Researcher: One residue stands out on this target, the CID domain-containing protein from Bilateria: a phenylalanine on its first helix, an oily ring in a neighbourhood rich in lysine and asparagine. A two-helix minibinder sits against it. These are the sequences.
Target: MDAVNAFNMELFSMIDMKPPISRAKMMSVTKAAIKAIKLYKHVVQIVEKFIKKCKPELKVPGLYVIDSIVRQSRHQFGVDKDVFGPRFLKNFTETFQNLYHCQGEDKTKIVRVLNLWQKNGVFDTNILQSLVDMANGNISPNIA
Starting binder: SEEKKEALETFARFLSFLIESILWIIKLFKEGEISEKEAIRSFRKYFKFFSKRRKKLIEFLKQ

Predicted complex (target, then binder):
Amino acid sequence: MDAVNAFNMELFSMIDMKPPISRAKMMSVTKAAIKAIKLYKHVVQIVEKFIKKCKPELKVPGLYVIDSIVRQSRHQFGVDKDVFGPRFLKNFTETFQNLYHCQGEDKTKIVRVLNLWQKNGVFDTNILQSLVDMANGNISPNIA
Amino acid sequence: SEEKKEALETFARFLSFLIESILWIIKLFKEGEISEKEAIRSFRKYFKFFSKRRKKLIEFLKQ
């Protein structure tokens, strides 16, 4: 409980920051998320709500939070033991719909993260391609 | 000023997140997932967080 509350407050402290978000802040947010792994479902929900409700300039920082958590979890626990990646995946269609309310130039940054995920095998290629197509104005059928 | 209007809007977004967080704590307590002591401790942490952000906003608005 304390770990999830600390994560929630650490993430919410970003709401009035201006990009770029410092490396120290991203590390602090990521460490707090990992410490809260027992309640990882709530950690993921908190990130998804931040992305939904934050202003456009913070959409890309919100995506970087997802990437940072998943990357650290895979590094620390192993690819097969990462609980965060699969949990984020459940709502990626809605999450990326919210991310694409970003500023126009920031869509390129989102697509770059998706391409890195494809290159590194982080998520299924078909799902990632569907999210890239969404950025280009193509609306894909439900991926479920 | 435009900066002050934006700060007020950002504080409103912060309040929305805070309310949702408190409602989640209340839900967990009612469902028996956390103790009364843990619920009270969590509420106090969110209240402190609110108080810090309120002070920061007021100082900014006085500039």
That ring is target Phe12. What else does the binder meet there?

Modeller: The verdicts here come from predicted interfaces, not measured affinities, and the structures are computed too. In the model, the binder's helix 1 lays Phe17 over target Phe12, Ile15 and Lys53, while Trp24 covers target Met1, Val4 and His42. Glu6 and Glu20 pair with target lysines. From helix 2, Arg41 and Lys45 reach target Asp2, Tyr46 meets target Asn5, Asn8 and Met9, and Arg53 pairs with target Asp16.

Researcher: Start with the binder residue over that ring. Should Phe17Met go into the affinity-maturation round?

Modeller: Optional; predicted binding seems unaffected. Met17 still packs on target Phe12, Ile15 and Lys53, and adds Phe50. Elsewhere, the binder's Ile34 loses its contact with target Met1. Probably one oily side chain simply stands in for another. The starting design remains the best design so far, with Phe17.

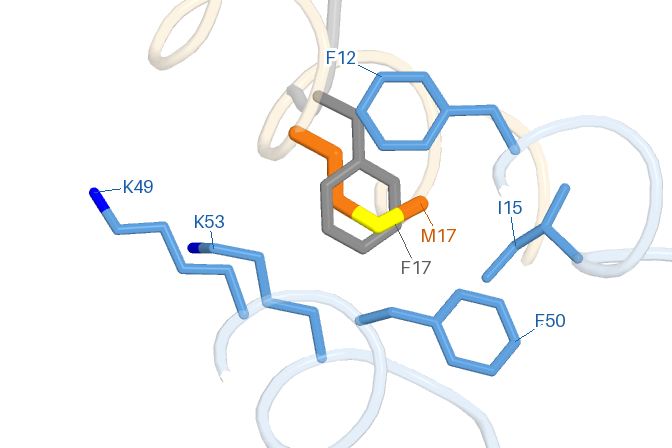
Phe17Met in close-up, with the old side chain gray, the new one orange, and target Phe12, Ile15, Lys49, Phe50 and Lys53 blue. Throughout, dashed lines are the polar contacts of just the one model drawn; the text counts only contacts that most of the models share.

Researcher: The next mutant pairs Phe17Thr on helix 1 with Tyr46His on helix 2. Do these replacements impair binding to the target?

Modeller: Yes, the prediction is that binding is badly impaired. Phe17 packs on target Phe12, Ile15 and Lys53; Tyr46 hydrogen-bonds to target Asn5 and Asn8 and packs on Met9. The mutant's placement is too uncertain for its new contacts to be read. Threonine offers much less oily surface than phenylalanine, which may contribute, but the pair can't be separated here. Neither replacement is kept.

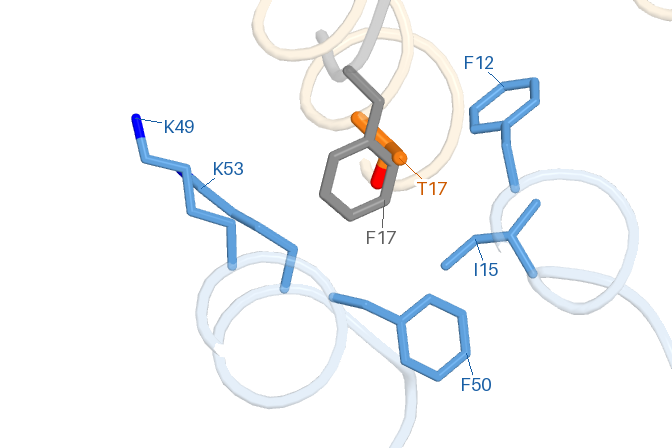
Phe17Thr in close-up, with target Phe12, Ile15, Lys49, Phe50 and Lys53.

Researcher: Leu18 is next along helix 1, with no steady contact to the target. Can Leu18Ser be regarded as beneficial for engagement of the target?

Modeller: No, it is predicted to be detrimental. The contacts don't explain why: Leu18 has none to lose, and the mutant's pose is unreliable. Leucine is oily and serine polar, so the change may disturb the binder's own packing, but that is only an inference. Leu18 stays.

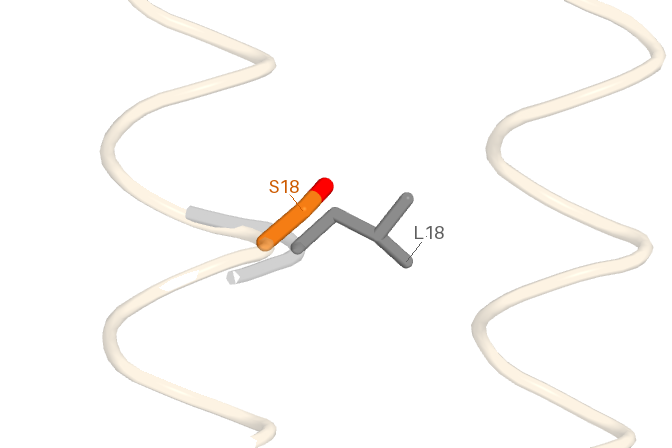
Leu18Ser in close-up, with no target residue near enough to be drawn.

Researcher: Now a double mutant: Thr10Asn on helix 1, near target Asp16, and Lys45Gln on helix 2, where the lysine forms a salt bridge with target Asp2. Would the two be a gain or a loss for binding to the target?

Modeller: A gain, by prediction. Asn10 packs on target Asp16 just as Thr10 does. Gln45 gives up the salt bridge but hydrogen-bonds to both target Asp2 and Asn5. An uncharged amide may suit that mixed polar pair, though the two replacements aren't tested apart. Both carry forward in the best design so far.

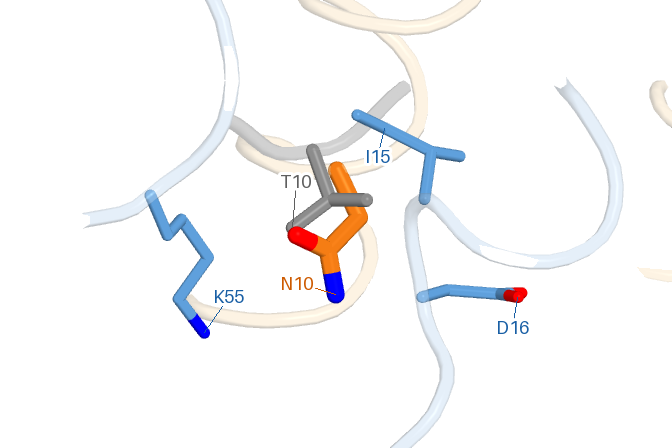
Thr10Asn in close-up, with target Ile15, Asp16 and Lys55.

Researcher: Arg41, on helix 2, also pairs with target Asp2. Does the Arg41Leu variant enhance binding of the binder to the target?

Modeller: No, it is predicted to reduce binding. Arg41 forms a salt bridge with target Asp2, whereas Leu41 has no steady contact with the target at all. The likely reason is charge: leucine can't pair with an aspartate. Arg41 is retained.

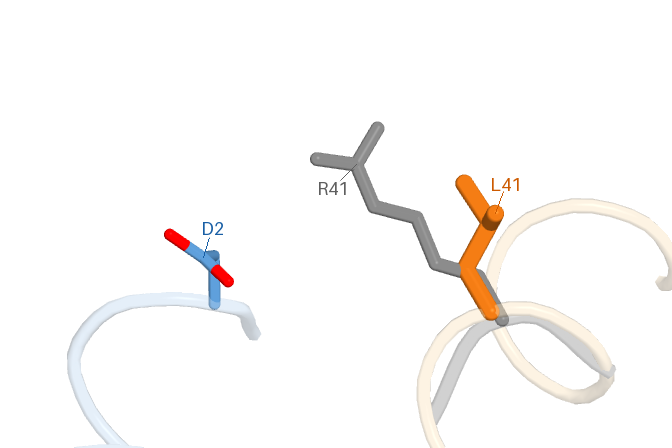
Arg41Leu in close-up, with target Asp2.

Researcher: Next are Glu9Tyr and Arg13Ile, both on helix 1. Glu9 has no steady contact, and Arg13 packs on target Ile15 and Lys55. May I ask whether this mutant binds the target less or more avidly than the best design so far?

Modeller: More avidly, the prediction says. Tyr9 now packs on target Lys55, and Ile13 on target Ile15. Nearby, the binder's Phe14 gains target Phe12 and Ile15, and Tyr46 gains Phe12. Removing a positive charge from beside a target lysine may help, but the credit belongs to the pair. Both replacements join the best design so far.

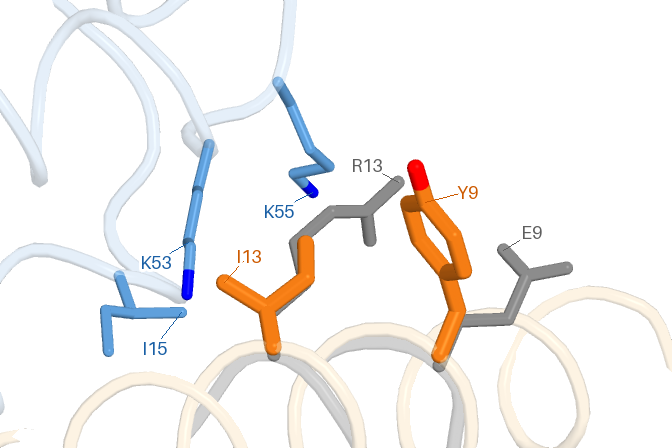
Arg13Ile and Glu9Tyr in close-up, with target Ile15, Lys53 and Lys55.

Researcher: On helix 2, Glu38 has only a marginal contact with target Met1, while Ser42 hydrogen-bonds to target Asn5. Should Glu38Met and Ser42Lys go into the affinity-maturation round together?

Modeller: No; together they seem to undermine predicted binding severely. The model gives no dependable placement, so no replacement contacts can be described. Lysine is much larger than serine and may not fit in its place, though this mutant can't separate that from the change at 38. Glu38 and Ser42 both stay.

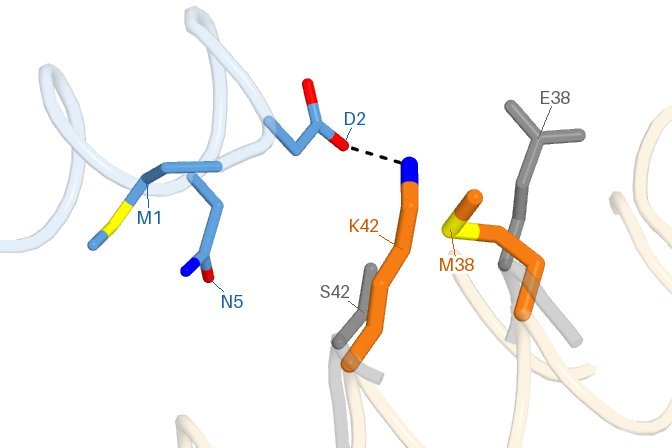
Ser42Lys and Glu38Met in close-up, with target Met1, Asp2 and Asn5.

Researcher: Trp24, on helix 1, packs on target Met1, Val4 and His42, and hydrogen-bonds to His42. Does Trp24Asn impair binding of this binder to the target?

Modeller: Yes, predicted binding is impaired. Asn24 keeps only a slight contact with target His42; Met1 and Val4 lose their cover. The binder's Leu28 picks up His42, which evidently doesn't compensate. A small polar side chain probably can't replace a broad aromatic one here. Trp24 remains.

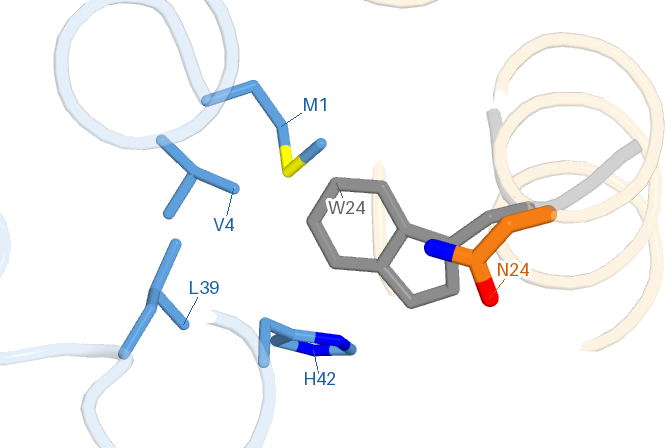
Trp24Asn in close-up, with target Met1, Val4, Leu39 and His42.

Researcher: A milder change at that position, Trp24Phe, comes with Glu6Tyr, also on helix 1. Glu6 forms salt bridges with target Lys18 and Lys55, though it lies near the like-charged Glu57. Can the pair be regarded as beneficial for engagement of the target?

Modeller: No, it is predicted to be detrimental. Phe24 still packs on target His42 but loses Met1 and Val4, and Tyr6 keeps just a hydrogen bond to Lys55. Phenylalanine's smaller ring and the lost negative charge are both plausible causes, and this mutant doesn't tell them apart. Glu6 and Trp24 are kept.

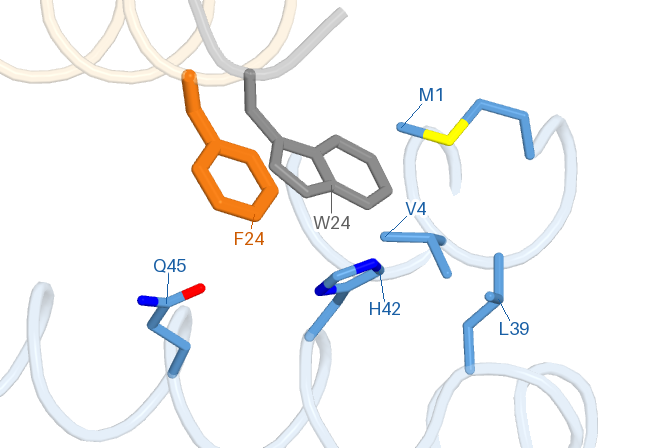
Trp24Phe in close-up, with target Met1, Val4, Leu39, His42 and Gln45.

Researcher: Position 13 now holds isoleucine, packed on target Ile15. Would Ile13Tyr be a gain or a loss for binding to the target?

Modeller: A loss, by prediction, even though Tyr13 touches more of the target: Phe12, Ile15 and Lys53. In exchange, the binder's Phe14 lets go of target Phe12 and Ile15, and Phe17 loses Ile15. The bulkier ring may crowd its neighbours off that oily patch. Ile13 stays in the best design so far.

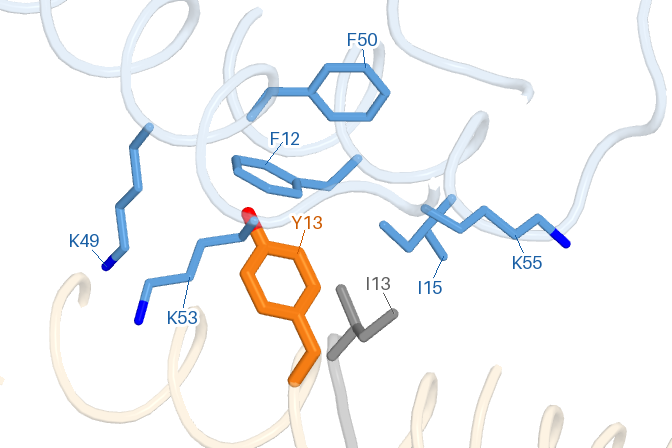
Ile13Tyr in close-up, with target Phe12, Ile15, Lys49, Phe50, Lys53 and Lys55.

Researcher: Ser42 again, this time alone, with its hydrogen bond to target Asn5 at stake. Does the Ser42Phe variant enhance binding of the binder to the target?

Modeller: No, it is predicted to reduce binding by a large margin. Phe42 packs on target Met1, Asp2 and Asn5, but the hydrogen bond goes, and so does the distant salt bridge between the binder's Glu6 and target Lys55. A large oily ring is probably a poor match for polar Asp2 and Asn5. Ser42 remains.

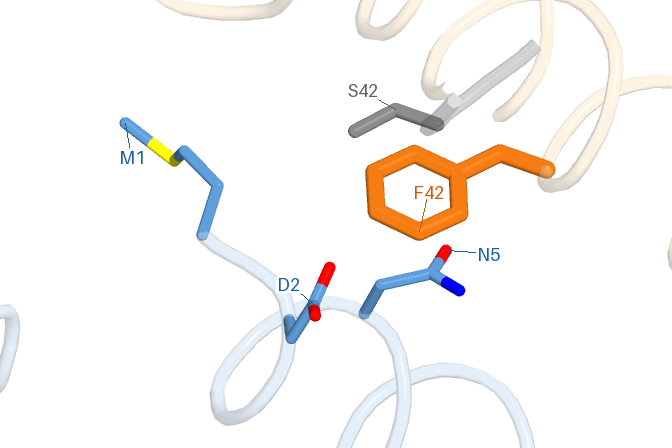
Ser42Phe in close-up, with target Met1, Asp2 and Asn5.

Researcher: Another helix 1 pair: Glu20Asp, where the glutamate bridges target Lys49 and Lys53, and Phe29His, where there is no steady contact. May I ask whether this mutant binds the target less or more avidly than the best design so far?

Modeller: About equally avidly, as predicted. Asp20 holds its salt bridge with target Lys53 but drops the one with Lys49, and His29 still has no steady contact. Keeping the negative charge probably preserves most of what matters at 20. With no predicted advantage, neither replacement is adopted.

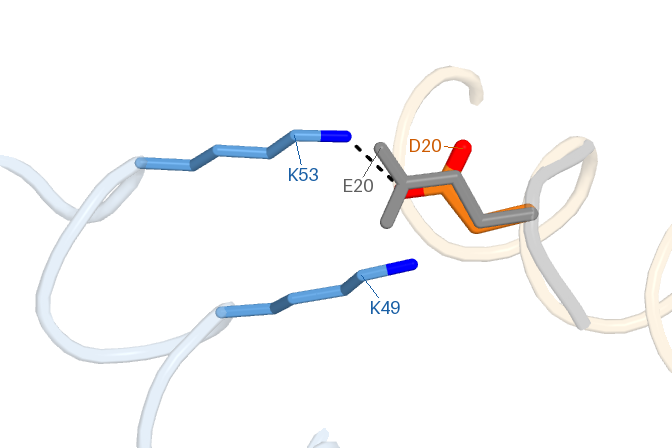
Glu20Asp in close-up, with target Lys49 and Lys53.

Researcher: Tyr46, on helix 2, hydrogen-bonds to target Asn5 and Asn8 and packs on those two plus Met9 and Phe12. Should Tyr46His, by itself, go into the affinity-maturation round?

Modeller: No; it seems to undermine predicted binding. His46 still packs on target Asn5 and Phe12, but both hydrogen bonds vanish, along with the packing on Asn8 and Met9. The smaller ring, lacking tyrosine's hydroxyl, probably can't do both jobs. Tyr46 stays.

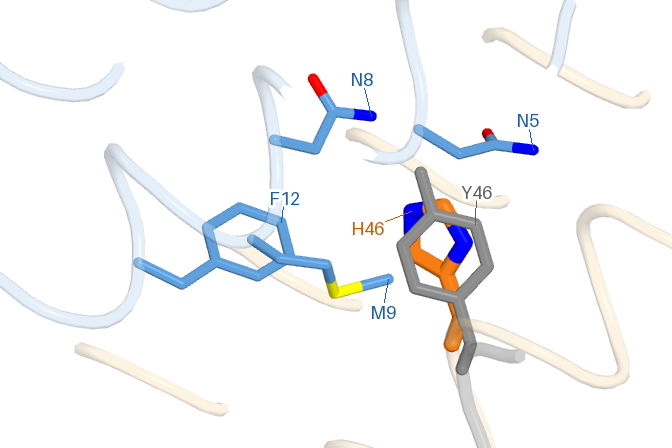
Tyr46His in close-up, with target Asn5, Asn8, Met9 and Phe12.

Researcher: Ile13Tyr returns, now with Lys48Asp on helix 2, where the lysine has no steady contact with the target. Does this mutant impair binding of the binder to the target?

Modeller: Yes, predicted binding is impaired. Tyr13 packs on target Ile15 and Lys53, while the binder's Phe14 loses Ile15. Asp48 makes no steady contact either, so the contacts say nothing about its share. The result agrees with Ile13Tyr alone, where bulk is the suspected problem. Ile13 and Lys48 are retained.

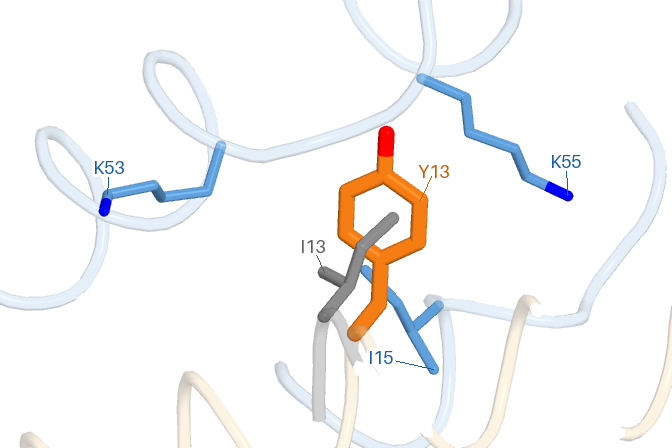
Ile13Tyr in close-up, with target Ile15, Lys53 and Lys55.

Researcher: Two neighbours on helix 2 change together: Tyr46Glu, at the residue that meets target Asn5 and Asn8, and Phe49Leu, at one that packs on target Met9 and Phe12. Can the pair be regarded as beneficial for engagement of the target?

Modeller: No, it is predicted to be strongly detrimental. The pose is too uncertain to show what the new side chains do. Glutamate puts a charge where an aromatic ring meets oily Met9 and Phe12, a likely contributor, though leucine's part remains unknown. Tyr46 and Phe49 stay.

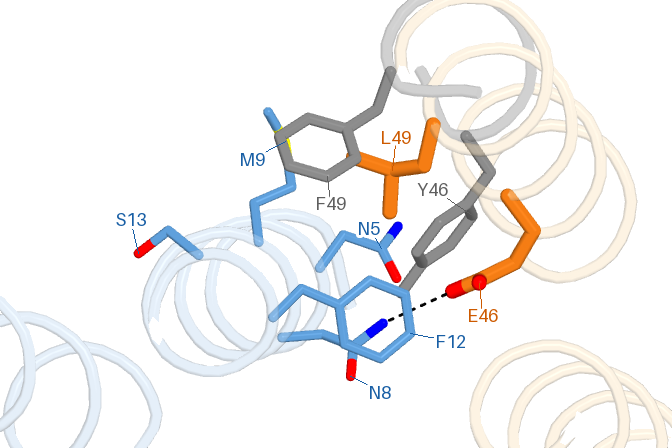
Tyr46Glu and Phe49Leu in close-up, with target Asn5, Asn8, Met9, Phe12 and Ser13.

Researcher: Consider Tyr9Gln, at the ring packed on target Lys55, with Gln45Asn, at the amide bonded to target Asp2 and Asn5. Would the two be a gain or a loss for binding to the target?

Modeller: A loss, by prediction. Gln9 has no steady contact, and Asn45 trades both hydrogen bonds for a faint touch on target Met9. The binder's Trp24 also loses Met1 and Val4. Asparagine is shorter than glutamine, which may explain its lost bonds, but the two effects can't be divided. Tyr9 and Gln45 remain.

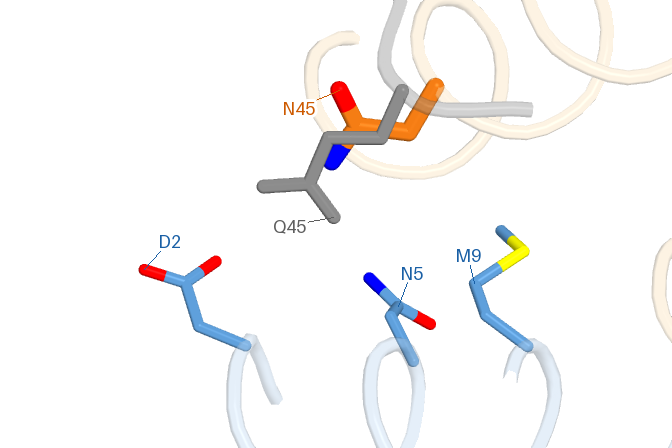
Gln45Asn in close-up, with target Asp2, Asn5 and Met9.

Researcher: Phe17Met comes up again, now in a background with Tyr9, Asn10, Ile13 and Gln45. Phe17 here packs on target Phe12, Ile15, Lys49, Phe50 and Lys53. Does the variant enhance binding of the binder to the target?

Modeller: Yes, it is predicted to enhance binding by a large margin. Met17 keeps all those contacts and adds target Ile46, while the binder's Ser21 gains Phe12. Against that, Tyr46 loses its packing on Phe12, and Arg53 its hydrogen bond to Phe12's backbone. Methionine's flexible, oily chain may suit this patch, but the contacts don't explain why the same replacement is neutral in the starting design. Met17 is carried forward.

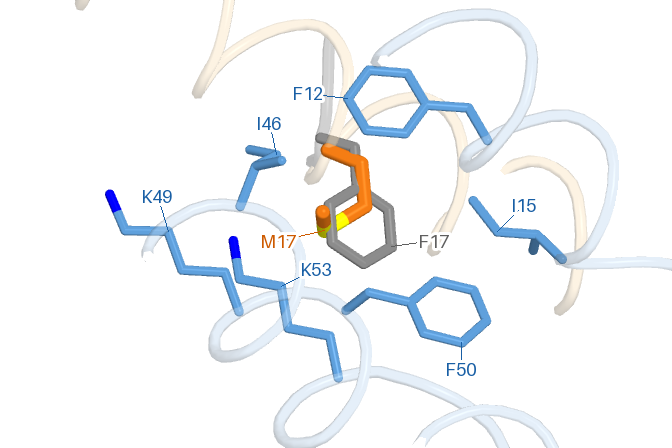
Phe17Met in close-up, with target Phe12, Ile15, Ile46, Lys49, Phe50 and Lys53.

Researcher: Which design is the overall best, then?

Modeller: This latest mutant. It combines Glu9Tyr, Thr10Asn, Arg13Ile, Phe17Met and Lys45Gln, and is predicted to be far better than the start.
Final binder: SEEKKEALYNFAIFLSMLIESILWIIKLFKEGEISEKEAIRSFRQYFKFFSKRRKKLIEFLKQ

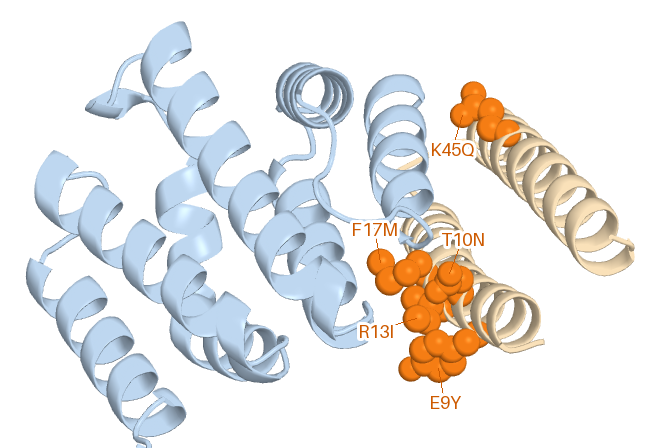
The whole final complex, with the target pale blue, the binder pale orange, and the side chains that differ from the start shown as orange spheres.

Researcher: What does this target want from a binder?

Modeller: The predictions favor an oily stripe on helix 1 with polar and charged contacts around it. At 17, facing target Phe12, Ile15 and Phe50, use an oily side chain: methionine is preferred in the final background, though it only equals phenylalanine in the starting one. At 13, isoleucine is favored over tyrosine, so oiliness alone isn't enough; size matters. At 24, keep tryptophan over target Met1, Val4 and His42. Asparagine does worse there, and phenylalanine does too, though only tested alongside Glu6Tyr.

On helix 2, keep Arg41 for target Asp2, and Tyr46, which combines ring packing with hydrogen bonds to target Asn5 and Asn8. Keep Ser42 small and polar: phenylalanine is strongly disfavored, as is lysine in its paired test. Gln45 looks suitable for target Asp2 and Asn5, but its evidence comes only from double mutants.

An acid at 20 suits target Lys49 and Lys53; aspartate appears tolerated, though tested only with Phe29His. Tyr9 over target Lys55 is favored only as part of pairs. Leu18 deserves keeping despite having no steady target contact.

So avoid trimming the large aromatics at 24 and 46, adding bulk at 13 or 42, and removing the charge that answers target Asp2. These are computed preferences; whether any of these designs binds is still unknown.